# Fitting an antibody to a STAS domain protein

The target is a STAS domain-containing protein from the bacterial phylum Verrucomicrobiota. The site spans a helical surface and a neighbouring patch of loops and strands.

Target sequence: MYSVEADKSKRLVVISAAGRVTKEEAKQAAQRVRDILKDFAPGFRVLADFRWLQSMDTAAARHLAEIMDALTEKKVESVIRVMPDPHKDIGLNILSQFHYGPEIQITTFDTLADALQSLVKEGGETSEGMATRDQ

Starting antibody Fv: VH: EVQLVQSGAEVKKPGASVKVSCKASGYTFTDSLMHWVRQAPGQGLEWIGGIFPELGKTIYRRKFQGRVTMTADTSTSTVYMELSSLRSEDTAVYYCARLSFGDNTYWGQGTLVTVSS VL: DVQVTQSPSSLSASVGDRVTITCRSSQSLRYPRGVVGLSWYLHKPGKAPQLLIYEASNRASGVPDRFSGSGSGTDFTLTISSLQPEDFATYYCMQLLKVPLTFGQGTKVEIK

Numbering runs sequentially along each chain, not by an antibody scheme. All structures and outcomes here are computed predictions, untested at the bench.

Initially, the heavy chain covers the target's helical residues Ile94, Leu95 and Phe98, while light-chain CDR-L1 reaches toward Pro86 and Asp110. Each step makes replacements in the template, the best design so far, and is compared with it.

## The helical face and the Pro86 loop

Step 1 combines heavy-chain L33I and N104W with light-chain V35Y, and the predicted effect is neutral. Heavy-chain Ile33 keeps leucine's contact with target Ile94 and adds Leu95 and Phe98, but Trp104 loses asparagine's contact with target Lys88. Light-chain position 35 stays against target Pro86. The pose shifts, gains and losses may cancel, and the template is unchanged.

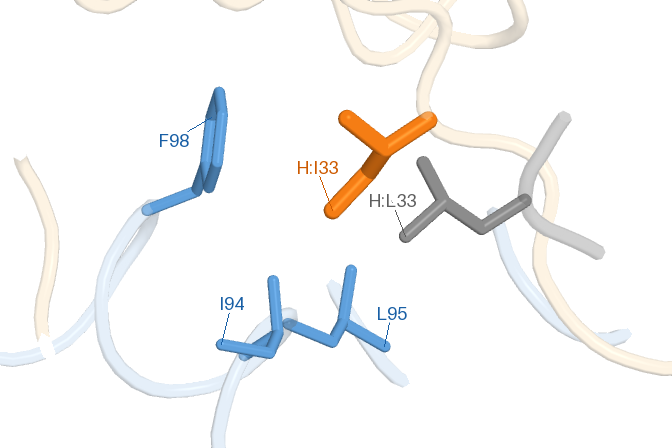
Heavy-chain L33I, with the old side chain gray, the new one orange, and target Ile94, Leu95 and Phe98 blue. Throughout, dashed lines are the polar contacts of just the one model drawn; the discussion ignores those that don't recur across predictions.

Step 2 makes heavy-chain L33A and K57R with light-chain P32Y, and the modelled interaction gets stronger. Light-chain Pro32 meets only target Thr108; the larger tyrosine also covers Met83, Pro86 and Asp110 and hydrogen-bonds to the Met83 backbone. Heavy-chain Arg57 exchanges lysine's contacts with target Phe98 and His99 for a salt bridge to Asp69. These additions plausibly outweigh heavy-chain Ala33 losing touch with target Ile94. All three replacements enter the template.

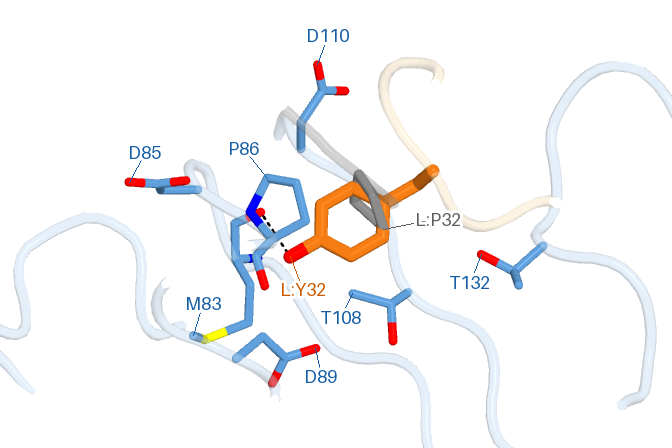
Light-chain P32Y beside target Met83, Pro86, Thr108 and Asp110.

Step 3, light-chain R30L, Y32S and V35I, brings a predicted loss and is discarded. In the template, light-chain Tyr32 and Val35 both lie against target Pro86, while Arg30 has no lasting partner. The variant cannot be placed reliably, so the missing tyrosine ring is only a possible cause.

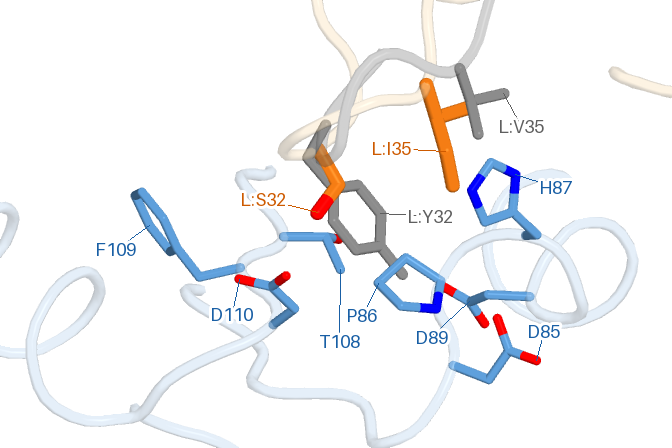
Light-chain Y32S and V35I near target Pro86, His87, Thr108 and Asp110.

Step 4 pairs heavy-chain F52M with light-chain L101Y and is predicted to be advantageous. Heavy-chain position 52 moves from target Gly91, Ile94 and Leu95 to Leu95 and Phe98; flexible methionine may follow this hydrophobic surface better than a rigid ring. Light-chain Tyr101 grazes target Ile94, where leucine makes no steady contact. Either could be responsible, and both are kept.

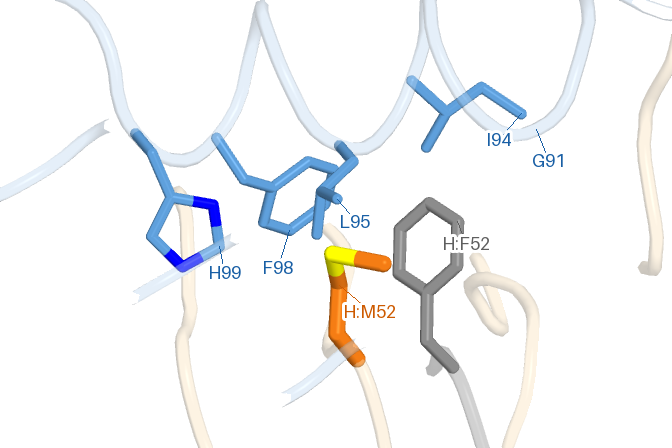
Heavy-chain F52M among target Gly91, Ile94, Leu95 and Phe98.

## Around target Asp110

With heavy-chain I51Y and E54Y plus light-chain R33W in step 5, the modelled interaction gets weaker. Light-chain Trp33 spreads along target Pro84 to Pro86 but gives up arginine's salt bridge to Asp110. Heavy-chain Tyr54 reaches target Ala61 and Ile94, while Tyr51 finds no partner. The pose shifts and heavy-chain Met52 leaves target Leu95 and Phe98, which may cost more than the new rings add. The template stands.

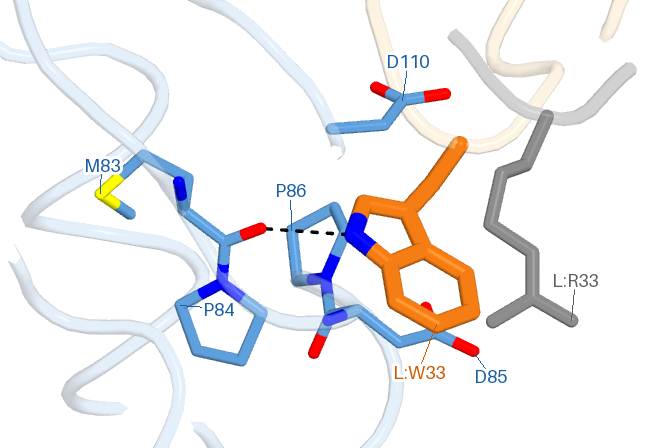
Light-chain R33W alongside target Met83 to Pro86 and Asp110.

Step 6 introduces heavy-chain G102N with light-chain R30Y and R33N, for a predicted gain. Light-chain Asn33 remains against target Pro86 and Asp110 without arginine's salt bridge or its hydrogen bond to the Pro84 backbone. Heavy-chain Asn102 only brushes target His87, and light-chain position 30 still has no stable contact. The contacts do not explain the gain, though the salt bridge appears dispensable. All three carry forward.

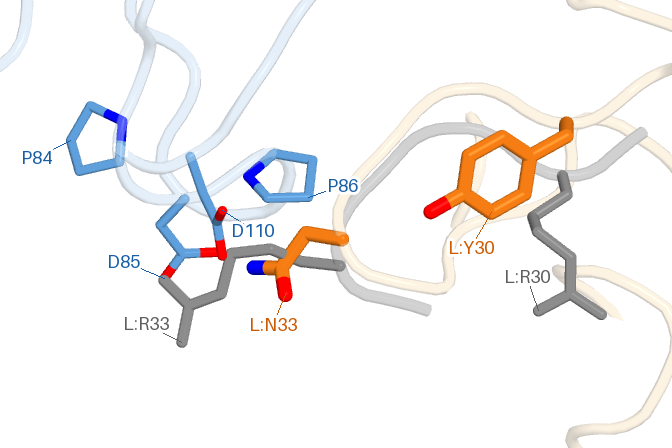
Light-chain R33N and R30Y with target Pro84, Asp85, Pro86 and Asp110.

## Along target Gln97 and Phe98

Step 7, heavy-chain M52F and F101N with light-chain L96H, is predicted to be very damaging. Heavy-chain Phe52 touches the same target residues that methionine now does: Ile94, Leu95 and Phe98. However, light-chain His96 loses leucine's backbone hydrogen bond to target Gln97, and heavy-chain Asn101 loses a faint contact with Asn93. The trouble may lie at those positions. Nothing is kept.

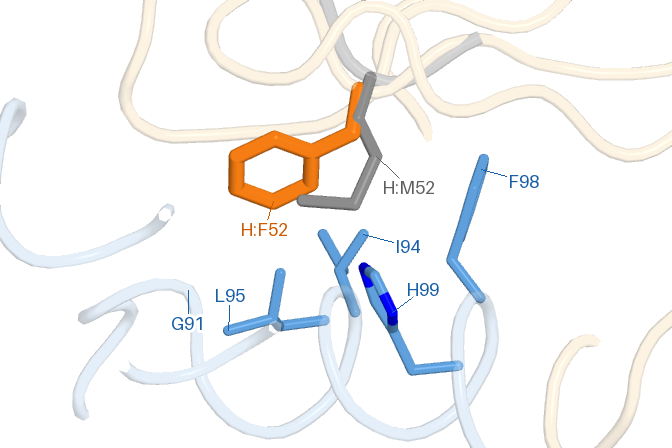
Heavy-chain M52F facing target Ile94, Leu95 and Phe98.

Step 8 combines heavy-chain M52F and L55D with light-chain V99I, and the predicted effect is negative. Heavy-chain Asp55 trades leucine's packing against target Arg62 for a hydrogen bond to His99, and its neighbour Glu54 leaves target Thr58. Light-chain Ile99 adds contact with target Phe98 and a backbone hydrogen bond to Gln97. The new bonds may not repay the lost packing, and the template stays.

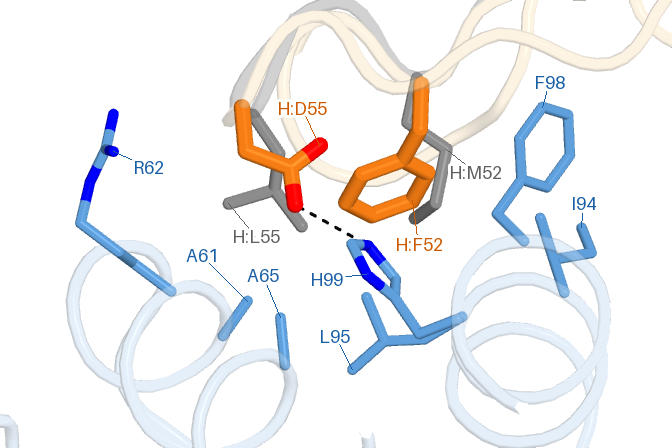
Heavy-chain M52F and L55D near target Arg62, Leu95, Phe98 and His99.

## The light-chain loops and CDR-H2

In step 9, light-chain Y32I and E55R give a predicted loss. Ile32 retains target Met83, Pro86 and Thr108 but lacks tyrosine's reach to Phe109 and Asp110. Arg55 still touches target His87 but loses the hydrogen bond, perhaps because its side chain cannot accept one as glutamate can. Neither is adopted.

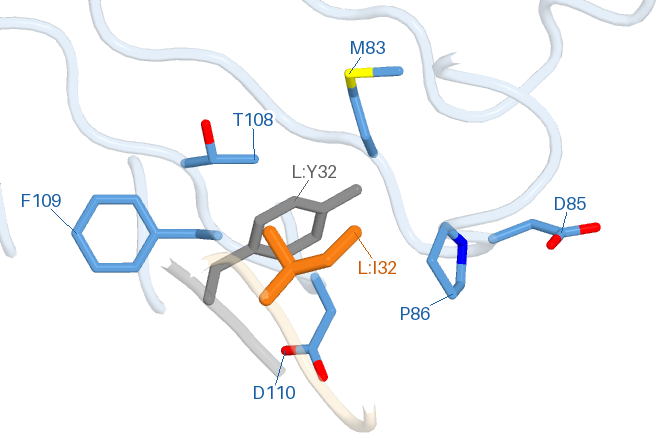
Light-chain Y32I with target Met83, Pro86, Thr108, Phe109 and Asp110.

Step 10 makes heavy-chain G50E and I59F with light-chain Y31N, and the modelled interaction gets much weaker. In the template, both heavy-chain positions border target Phe98, and light-chain Tyr31 hydrogen-bonds to target Arg81 and Asn93. Crowding around Phe98 or asparagine's shorter reach could be responsible, but no dependable pose emerges to check. The variant is dropped.

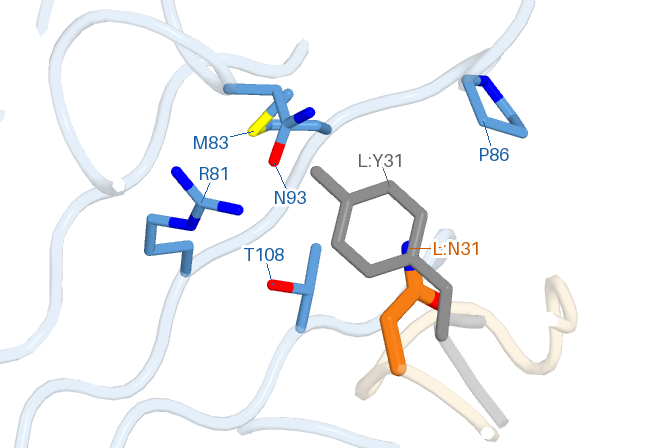
Light-chain Y31N, laid onto the template's pose, near target Arg81, Pro86 and Asn93.

Heavy-chain I59M with light-chain E55Q and V99S, step 11, has a negative predicted effect. Heavy-chain Met59 preserves the contact with target Phe98. Light-chain Gln55 loses the hydrogen bond to target His87, and little Ser99 hardly reaches target Gln97, where valine fits closely. These looser light-chain contacts are the likelier cause. The template holds.

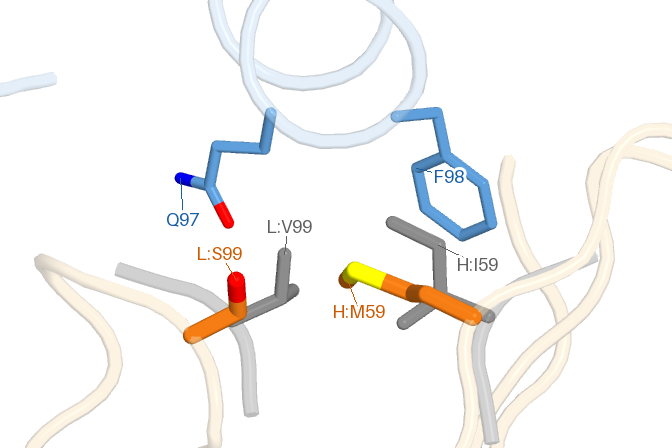
Heavy-chain I59M and light-chain V99S beside target Gln97 and Phe98.

Step 12 tries light-chain V35F and Y101W, with a large predicted loss. Phe35 keeps target Pro86 and adds Ile90. Tryptophan, however, lacks the hydroxyl of Tyr101, which now hydrogen-bonds to and rests against target Gln97, and both contacts disappear. Added hydrophobic bulk seems a poor substitute for that polar pairing, and neither replacement is kept.

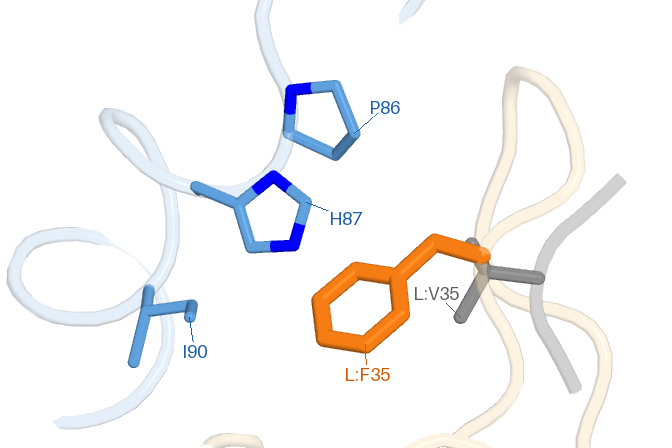
Light-chain V35F near target Pro86, His87 and Ile90.

For step 13, heavy-chain M52F with light-chain Y31R, the predicted effect is strongly negative. Light-chain Arg31 gains a salt bridge to target Asp89 and a hydrogen bond to the Pro86 backbone. Yet it forfeits tyrosine's bonds to target Arg81 and Asn93 and brings positive charge close to Arg81, probably causing repulsion. Heavy-chain Phe52 also loses target Phe98. The template remains.

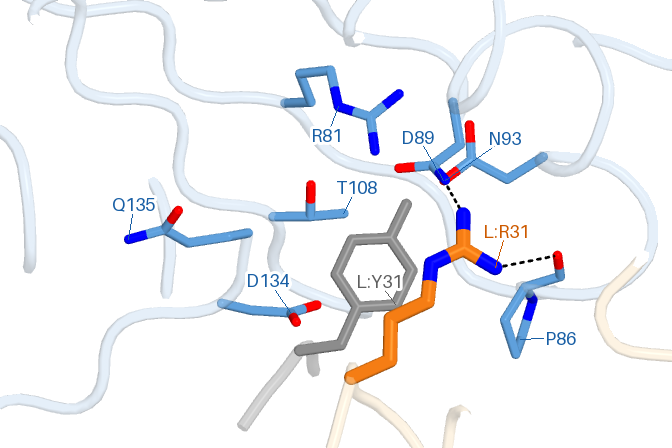
Light-chain Y31R among target Arg81, Pro86, Asp89 and Asn93.

Step 14, heavy-chain E54K and L55D with light-chain Y32K, is predicted to be severely damaging and is set aside. Its geometry is too uncertain to read. Judging from the template, heavy-chain Lys54 could repel target Arg62, and light-chain Lys32 would lack the flat ring that covers the Met83 and Pro86 patch.

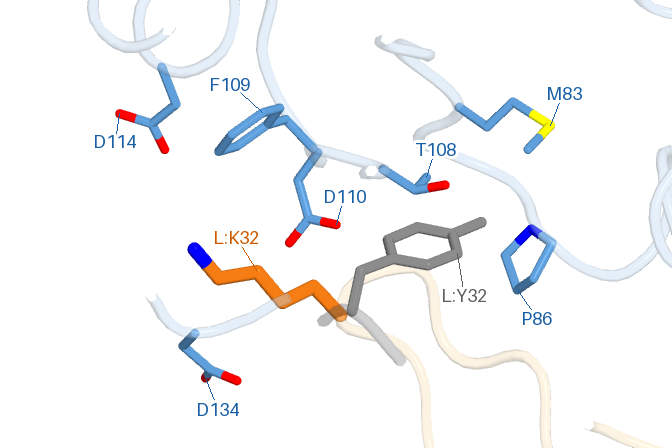
Light-chain Y32K with target Met83, Pro86, Thr108 and Asp110.

Step 15 joins heavy-chain M52F to light-chain Y32A and K98E, and the modelled interaction gets far weaker. No trustworthy placement results. In the template, light-chain Lys98 merely skims target Gln97 while Tyr32 makes broad contact, so trimming that ring is a plausible, though unisolated, cause. None carries forward.

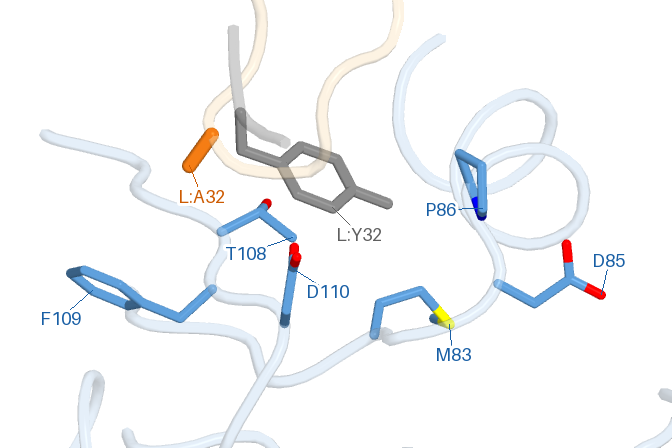
Light-chain Y32A near target Met83, Pro86, Phe109 and Asp110.

## The whole interface

The best design is the template from step 6, a large predicted gain over the start, with an interface modelled at moderate confidence. It carries heavy-chain L33A, F52M, K57R and G102N, and light-chain R30Y, P32Y, R33N and L101Y.

Final sequence: VH: EVQLVQSGAEVKKPGASVKVSCKASGYTFTDSAMHWVRQAPGQGLEWIGGIMPELGRTIYRRKFQGRVTMTADTSTSTVYMELSSLRSEDTAVYYCARLSFNDNTYWGQGTLVTVSS VL: DVQVTQSPSSLSASVGDRVTITCRSSQSLYYYNGVVGLSWYLHKPGKAPQLLIYEASNRASGVPDRFSGSGSGTDFTLTISSLQPEDFATYYCMQLLKVPYTFGQGTKVEIK

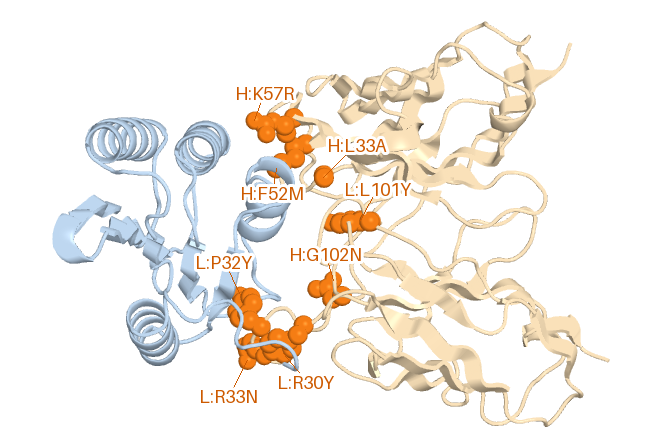
The final complex, with the target pale blue, the antibody pale orange and side chains that differ from the start as orange spheres.

Because replacements always come in groups, preferences at single positions are inferences. On the loop and strand patch, the predictions favor two light-chain tyrosines: Tyr31 to hydrogen-bond with target Arg81 and Asn93, and Tyr32 to cover Met83, Pro86 and Thr108 to Asp110. Asparagine suffices at light-chain 33, and glutamate at light-chain 55 suits target His87.

On the helices, they favor flexible, hydrophobic methionine at heavy-chain 52 against target Ile94, Leu95 and Phe98, leucine at heavy-chain 55 beside Arg62, and arginine at heavy-chain 57 opposite Asp69. Target Gln97 is held by light-chain Tyr101, Val99 and the CDR-L3 backbone.

The predictions argue against replacing those three light-chain tyrosines, placing positive charge near target Arg81, or trading established packing and hydrogen bonds for extra bulk or charge.